# Nanobody variants against a Desulfonema M15C peptidase

Target, the M15C peptidase from Desulfonema (possibly one domain of it): MKKKYLIIIIWLVCIVSQNHGFGFQAAGSFEHPVIDSSLTWNQALIKKSGLAAPDDIVKDQVLLTVLYYSFDDKIHQGQIIIHKELAADIKMIFALALKEKFPFQSVIPVSQFDWDDNKSMKANNTSGFNYRNAAGSKSLSQHAFGRAVDINPFLNPYIKNNISLPLGSQYKPGKPGTLSHNSPLVKAFLNLGWIWGGNWKTIKDYQHFQKPRAK

Starting nanobody, numbered sequentially rather than by an antibody scheme: QVKLEESGGGSVQAGGSLRLSCAASGHTISDDAVGWFRQVPGKEREGVARILTLVGLPWYADSVRDRFTISQDNAKNTVYLQMNSLKLEDTAIYYCTLLDVYYDVSTGLRRVWGQGTQVTVSS

All structures here are computed, and every verdict on binding is drawn from those models rather than from measurement.

## 1. What does R110→Q do in CDR3?

Prediction: It is expected to reduce affinity sharply, so the starting design remains the incumbent. Binder R110 has no consistent contact with the target, yet the glutamine variant cannot be placed reliably. The contacts do not explain this, though the arginine may support the loop's shape.

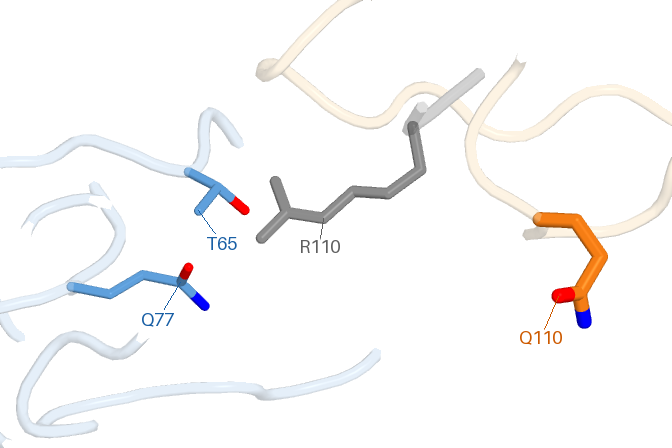
R110→Q overlaid on the incumbent's pose near target T65 and Q77, with the old side chain gray, the new one orange and target residues blue. In every panel, a dashed line is a polar contact in that particular model; a bond that most other predictions lack is treated as absent in the text.

## 2. How does L57→N + Y102→M fare?

Prediction: This variant is a far poorer predicted binder. In the incumbent, L57 of CDR2 rests against target K99, and Y102 of CDR3 lies against target V66, K91 and A95. The variant has no convincing binding mode. Losing either the nonpolar leucine or the flat ring could be responsible.

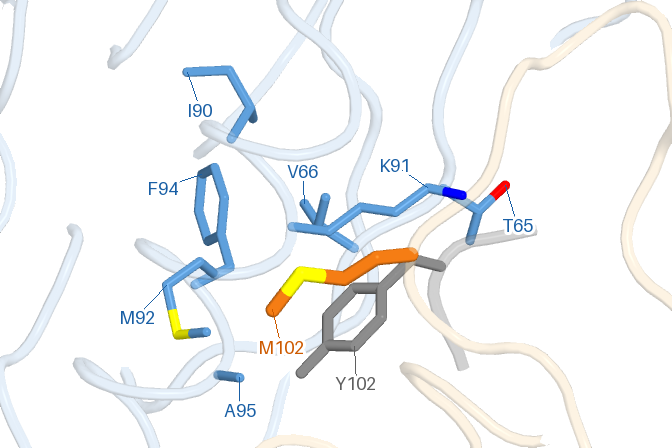
Y102→M overlaid on the incumbent's pose, with target V66, K91, F94 and A95.

## 3. What follows from D104→W in CDR3?

Prediction: The calculation strongly disfavors it. Binder D104 only grazes V62, L63 and L64 on a target strand. Tryptophan finds no lasting contact there and the nanobody shifts, suggesting that the bulky ring suits this site poorly despite its hydrophobic neighbors.

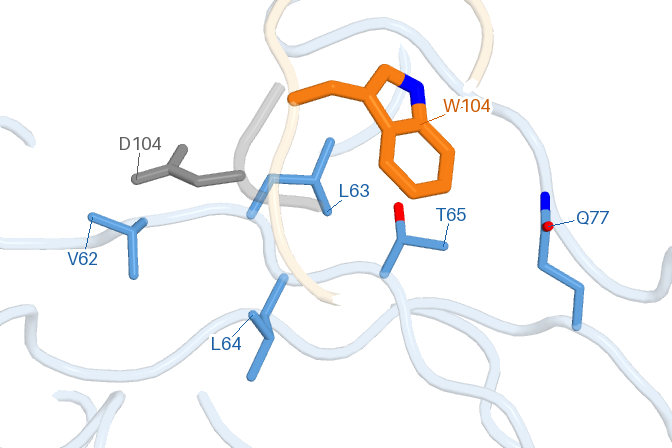
D104→W beside target V62, L63, L64 and T65.

## 4. What follows from D104→E in CDR3?

Prediction: The variant is expected to be a stronger binder and becomes the incumbent. Where aspartate skims the target strand, glutamate settles against V62. The charge is unchanged, so the extra methylene probably supplies useful reach and a little nonpolar surface.

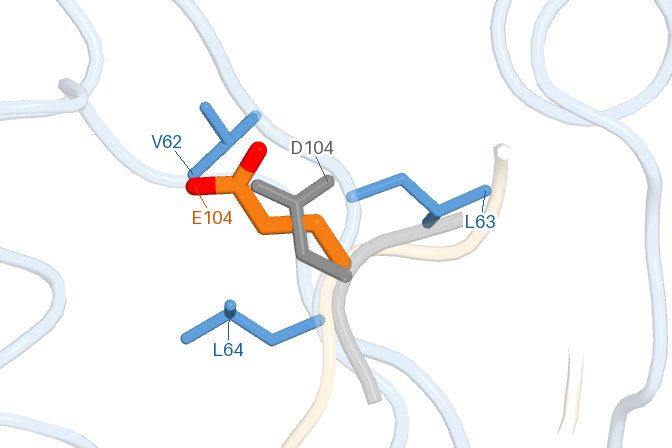
D104→E beside target V62, L63 and L64.

## 5. How does A33→R + L54→E compare with the incumbent?

Prediction: The pair is predicted to be highly deleterious. A33 of CDR1 touches target F30, while L54 of CDR2 covers K91, M92 and A95 on a target helix. With both replaced, the model finds no dependable placement. Charged side chains plausibly suit these nonpolar contacts badly, but their separate effects are unknown.

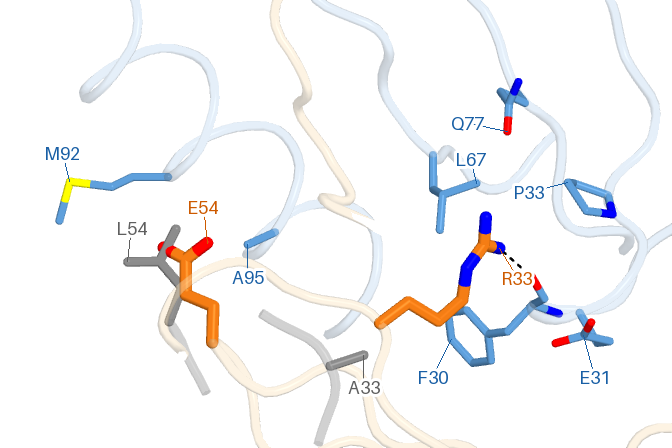
A33→R + L54→E, with target F30, E31, M92 and A95.

## 6. What happens with V101→L + Y102→F in CDR3?

Prediction: This variant is expected to be a much weaker binder, and neither mutation is kept. Binder V101 touches target L67, and leucine reaches F30 as well. F102 retains the tyrosine's contacts with target V66, K91 and A95 and adds F94 and L98, but lacks the backbone hydrogen bond to K91 seen in the incumbent. Broader contact is evidently no guarantee of a better prediction, and this variant alone cannot assign the blame.

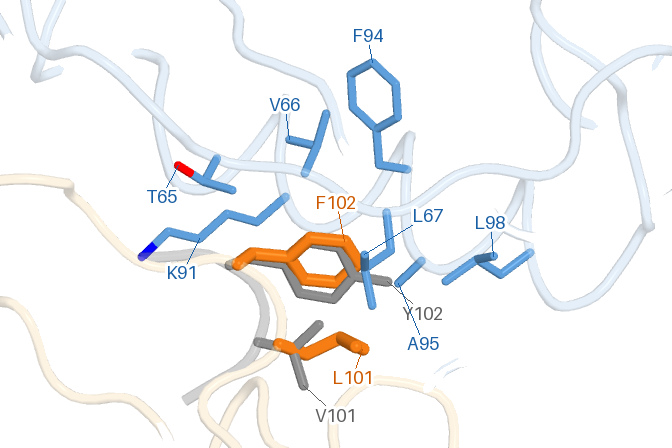
V101→L + Y102→F, with target V66, L67, K91, F94, A95 and L98.

## 7. What is the effect of L52→Y in CDR2?

Prediction: A large drop in affinity is expected. In the incumbent, binder L52 sits against target F30 and L98, while the tyrosine variant has no well-defined pose. A longer, rigid ring with a polar tip may not fit this hydrophobic spot.

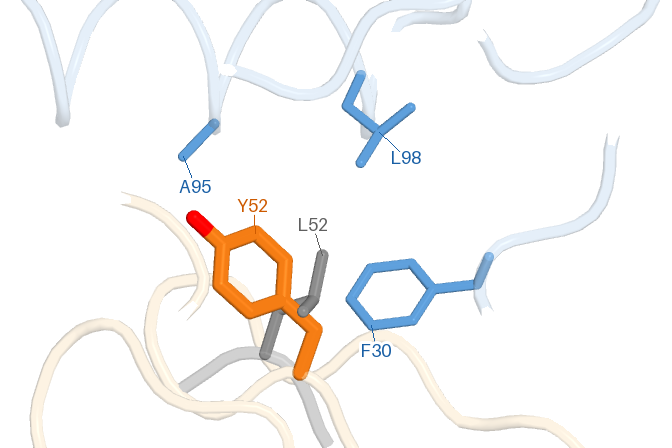
L52→Y with target F30, A95 and L98.

## 8. What does V105→M do in CDR3?

Prediction: It is heavily disfavored by the calculation. Binder V105 leans on target L63, and their backbones share a hydrogen bond. With methionine, the complex is no longer modelled with confidence. Valine's branched side chain favors an extended backbone, which may help CDR3 pair with the target strand.

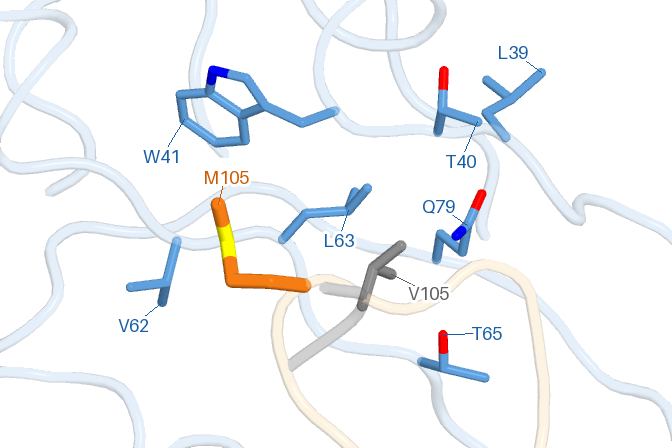
V105→M near target W41, V62, L63 and T65.

## 9. How does Y103→L fare in CDR3?

Prediction: The result is a far poorer predicted binder. Binder Y103 pairs its backbone with target T65 and lays its side chain against that residue. Leucine preserves the backbone bond but loses the side-chain contact, and neighboring Y102 loses its bond to target K91. The ring may help seat this whole stretch of the loop.

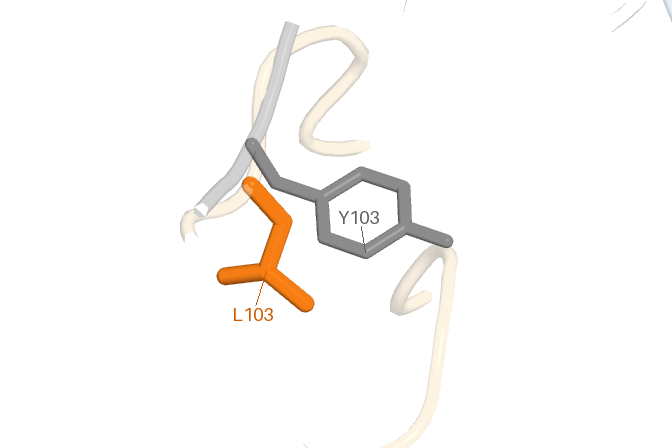
Y103→L with the incumbent overlaid on the variant's pose, and no target residue near enough to draw.

## 10. What is the effect of Y102→L in CDR3?

Prediction: The mutation is expected to reduce affinity greatly. Leucine still touches target V66 and A95, but both the tyrosine's packing against K91 and the backbone bond to it disappear, and the nanobody moves. Hydrophobicity alone seems insufficient here without the breadth of a ring.

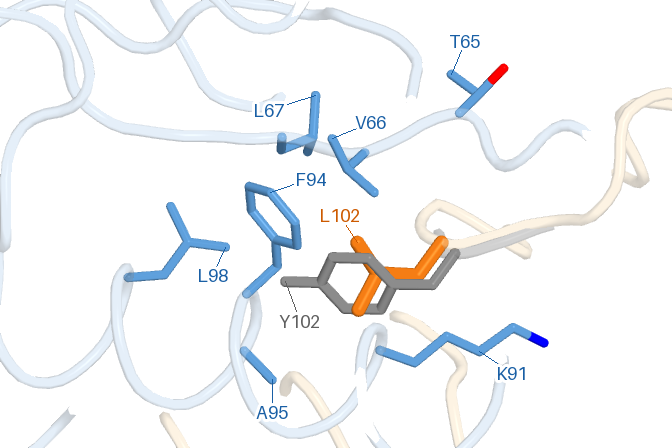
Y102→L with target V66, K91, F94, A95 and L98.

## 11. What happens with L54→K + L57→Q in CDR2?

Prediction: Together they are predicted to be severely deleterious. Binder L54 normally meets target K91, M92 and A95, and L57 meets K99. The variant yields no trustworthy pose. Leucines can lie along the hydrocarbon stems of lysines, and polar replacements probably give up that advantage, though neither mutation is tested alone.

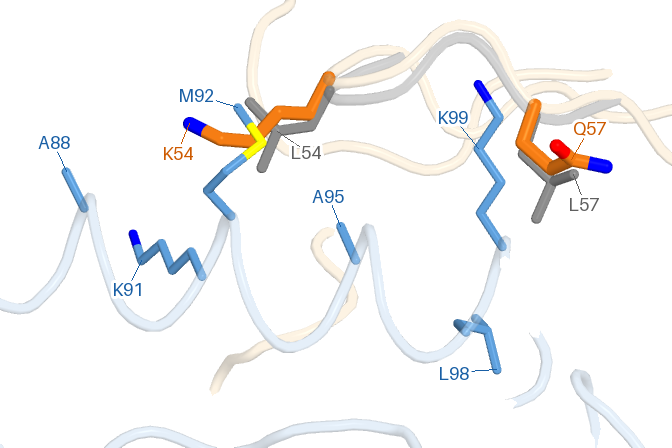
L54→K + L57→Q overlaid on the incumbent's pose, with target K91, M92, A95 and K99.

## 12. How does R50→Y + L52→V + Y102→N compare with the incumbent?

Prediction: A much weaker binder is expected. In CDR2, R50 contacts target F30, and L52 contacts F30 and L98; in CDR3, Y102 bridges target V66 and the helix. After these changes the nanobody cannot be positioned with any certainty. Small, polar asparagine is a likely liability, but either CDR2 mutation could contribute.

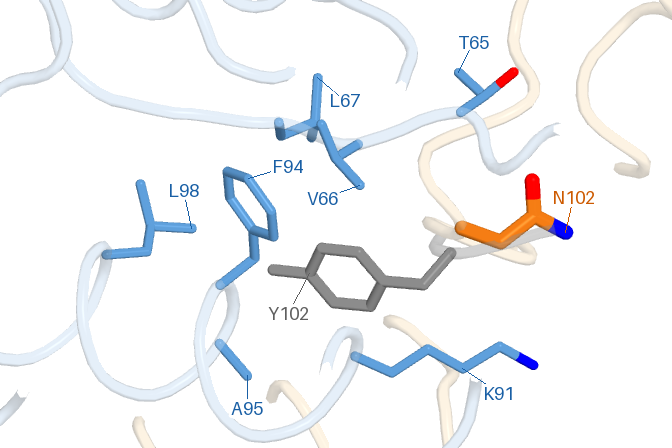
Y102→N overlaid on the incumbent's pose, with target V66, K91, F94, A95 and L98.

## 13. What does Y102→F do on its own?

Prediction: It is expected to enhance affinity, and joins E104 in the new incumbent. Phenylalanine keeps the contacts with target V66, K91 and A95, including the backbone bond to K91, and extends to F94 and L98. In CDR2, L52 gains contact with target A95 and L57 with L98. Removing the hydroxyl probably lets the ring settle into this hydrophobic patch.

Variant 6 differs only by also carrying V101→L, so that leucine appears responsible for its poor prediction, at least alongside F102.

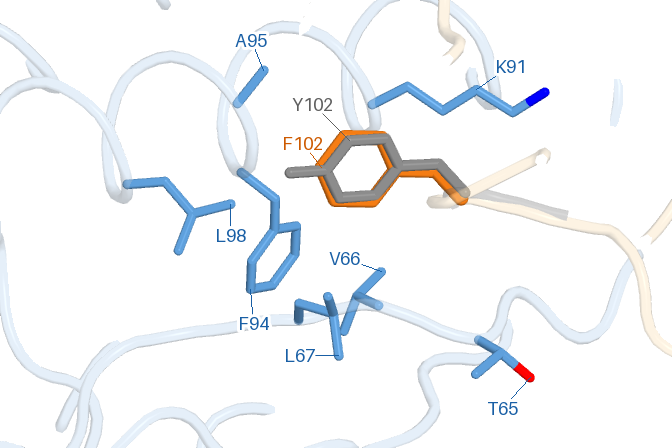
Y102→F with target V66, K91, F94, A95 and L98.

## 14. What follows from D32→A + T53→V + S106→E?

Prediction: The calculation favors this variant, and all three mutations pass into the incumbent. Binder positions 32 in CDR1 and 53 in CDR2 make no persistent target contact before or after. In CDR3, E106 reaches what serine does not, touching target W41 and hydrogen-bonding to its backbone, while F102 loses its bond to target K91. The W41 contact is a plausible source of the gain, but indirect effects of the other mutations cannot be excluded.

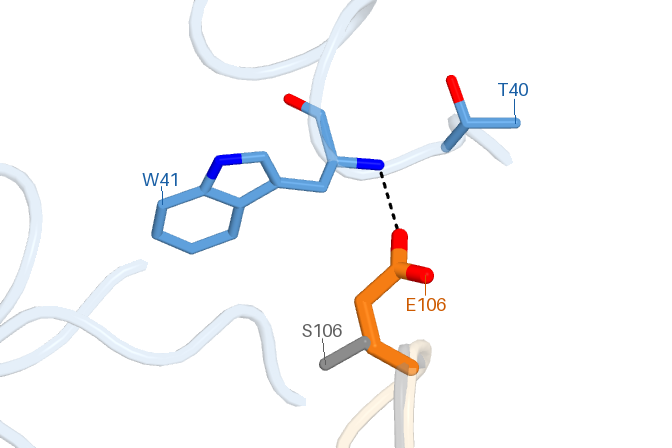
S106→E beside target T40 and W41.

## 15. How does L99→M + L109→Q fare in CDR3?

Prediction: This is a better predicted binder, and it takes over as the incumbent. Binder L99 only brushes target F30, whereas the longer, flexible methionine lies against it. Position 109 has no regular target contact in either form, and binder D31 gains packing against target K91. Methionine often pairs well with aromatic rings, which may explain the result, although the mutations are not separated.

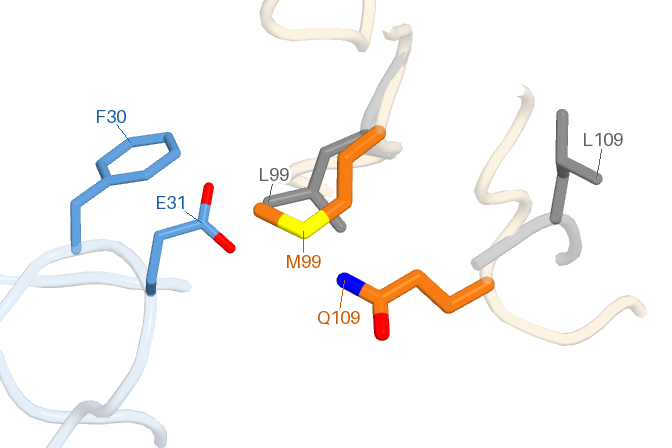
L99→M + L109→Q, with target F30 and E31.

## 16. What is the effect of E104→W in CDR3?

Prediction: It is predicted to be deleterious, so glutamate stays. Binder E104 now touches target V62 and L64. Tryptophan adds L63 and A87, and binder Y103 gains a further hydrogen bond to T65. However, binder V101 loses target F30, and F102 loses F94 and L98. The large ring seems to win local contact at the expense of the loop's fit elsewhere.

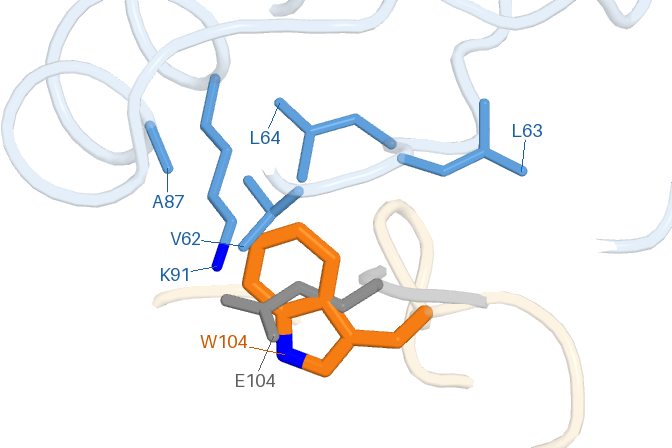
E104→W with target V62, L63, L64, A87 and K91.

## 17. What does Y103→L do in the current incumbent?

Prediction: The variant is expected to be a weaker binder and is not kept. As in variant 9, the backbone bond to target T65 survives while the side-chain contact goes. This time binder F102 also loses touch with target L98, again suggesting that Y103 helps position its neighbor.

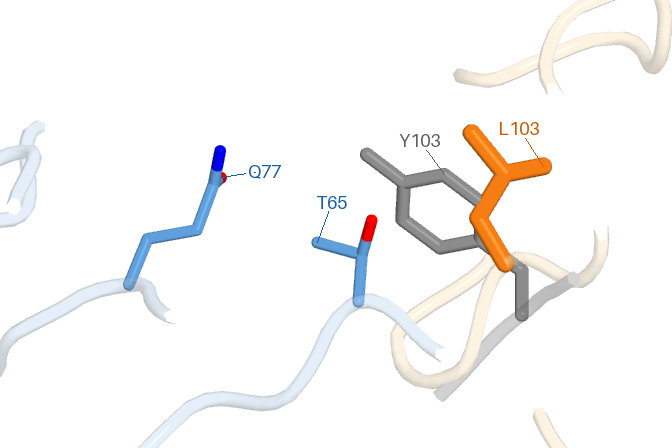
Y103→L near target T65 and Q77.

## The resulting design

The best design overall is variant 15: QVKLEESGGGSVQAGGSLRLSCAASGHTISDAAVGWFRQVPGKEREGVARILVLVGLPWYADSVRDRFTISQDNAKNTVYLQMNSLKLEDTAIYYCTLMDVFYEVETGQRRVWGQGTQVTVSS

It carries D32→A + T53→V + L99→M + Y102→F + D104→E + S106→E + L109→Q. It is a far better predicted binder than the start, and its interface is modelled with confidence.

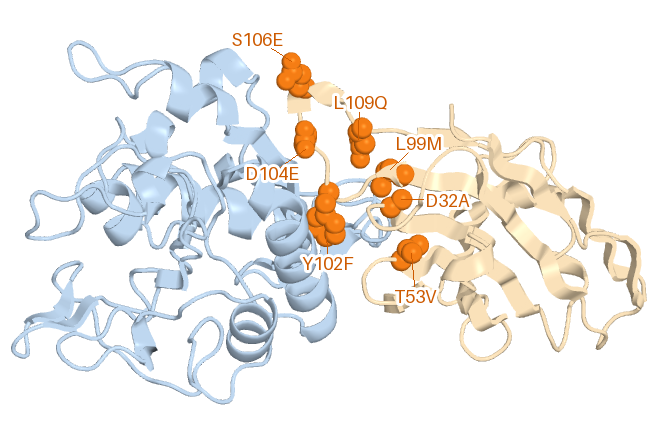
The final complex, with the target pale blue, the binder pale orange and side chains that differ from the start as orange spheres.

## What does this target want from a binder?

The predictions favor a CDR3 that runs along the target's strand, with binder Y103 and V105 bonded through their backbones to target T65 and L63. Tyrosine and valine are preferred there over leucine and methionine, respectively. Between them, glutamate at 104 does better than aspartate or tryptophan.

At binder position 102 they favor an aromatic ring, best of all phenylalanine, spanning target V66 and the helix residues K91, F94, A95 and L98. Beside it, compact V101 is preferred to leucine. The nonpolar CDR2 residues L52, L54, V55 and L57 cover the same helix from K91 to K99.

Target F30 is met by binder A33, R50, M99 and V101, with framework F37 against neighboring E31. Salt bridges join binder D31 to target K91 and binder R111 to target E31, though neither is tested by mutation. Support for M99 and E106 comes only from combined changes, and E106's contact with W41 is not a firm feature of the final model.

The predictions argue against tyrosine at 52, glutamine in place of R110, and the tested combinations that put polar or charged residues at 33, 54 or 57. Overall, they favor modest adjustments of reach and polarity that preserve the loop's fit over bulk added for extra contact.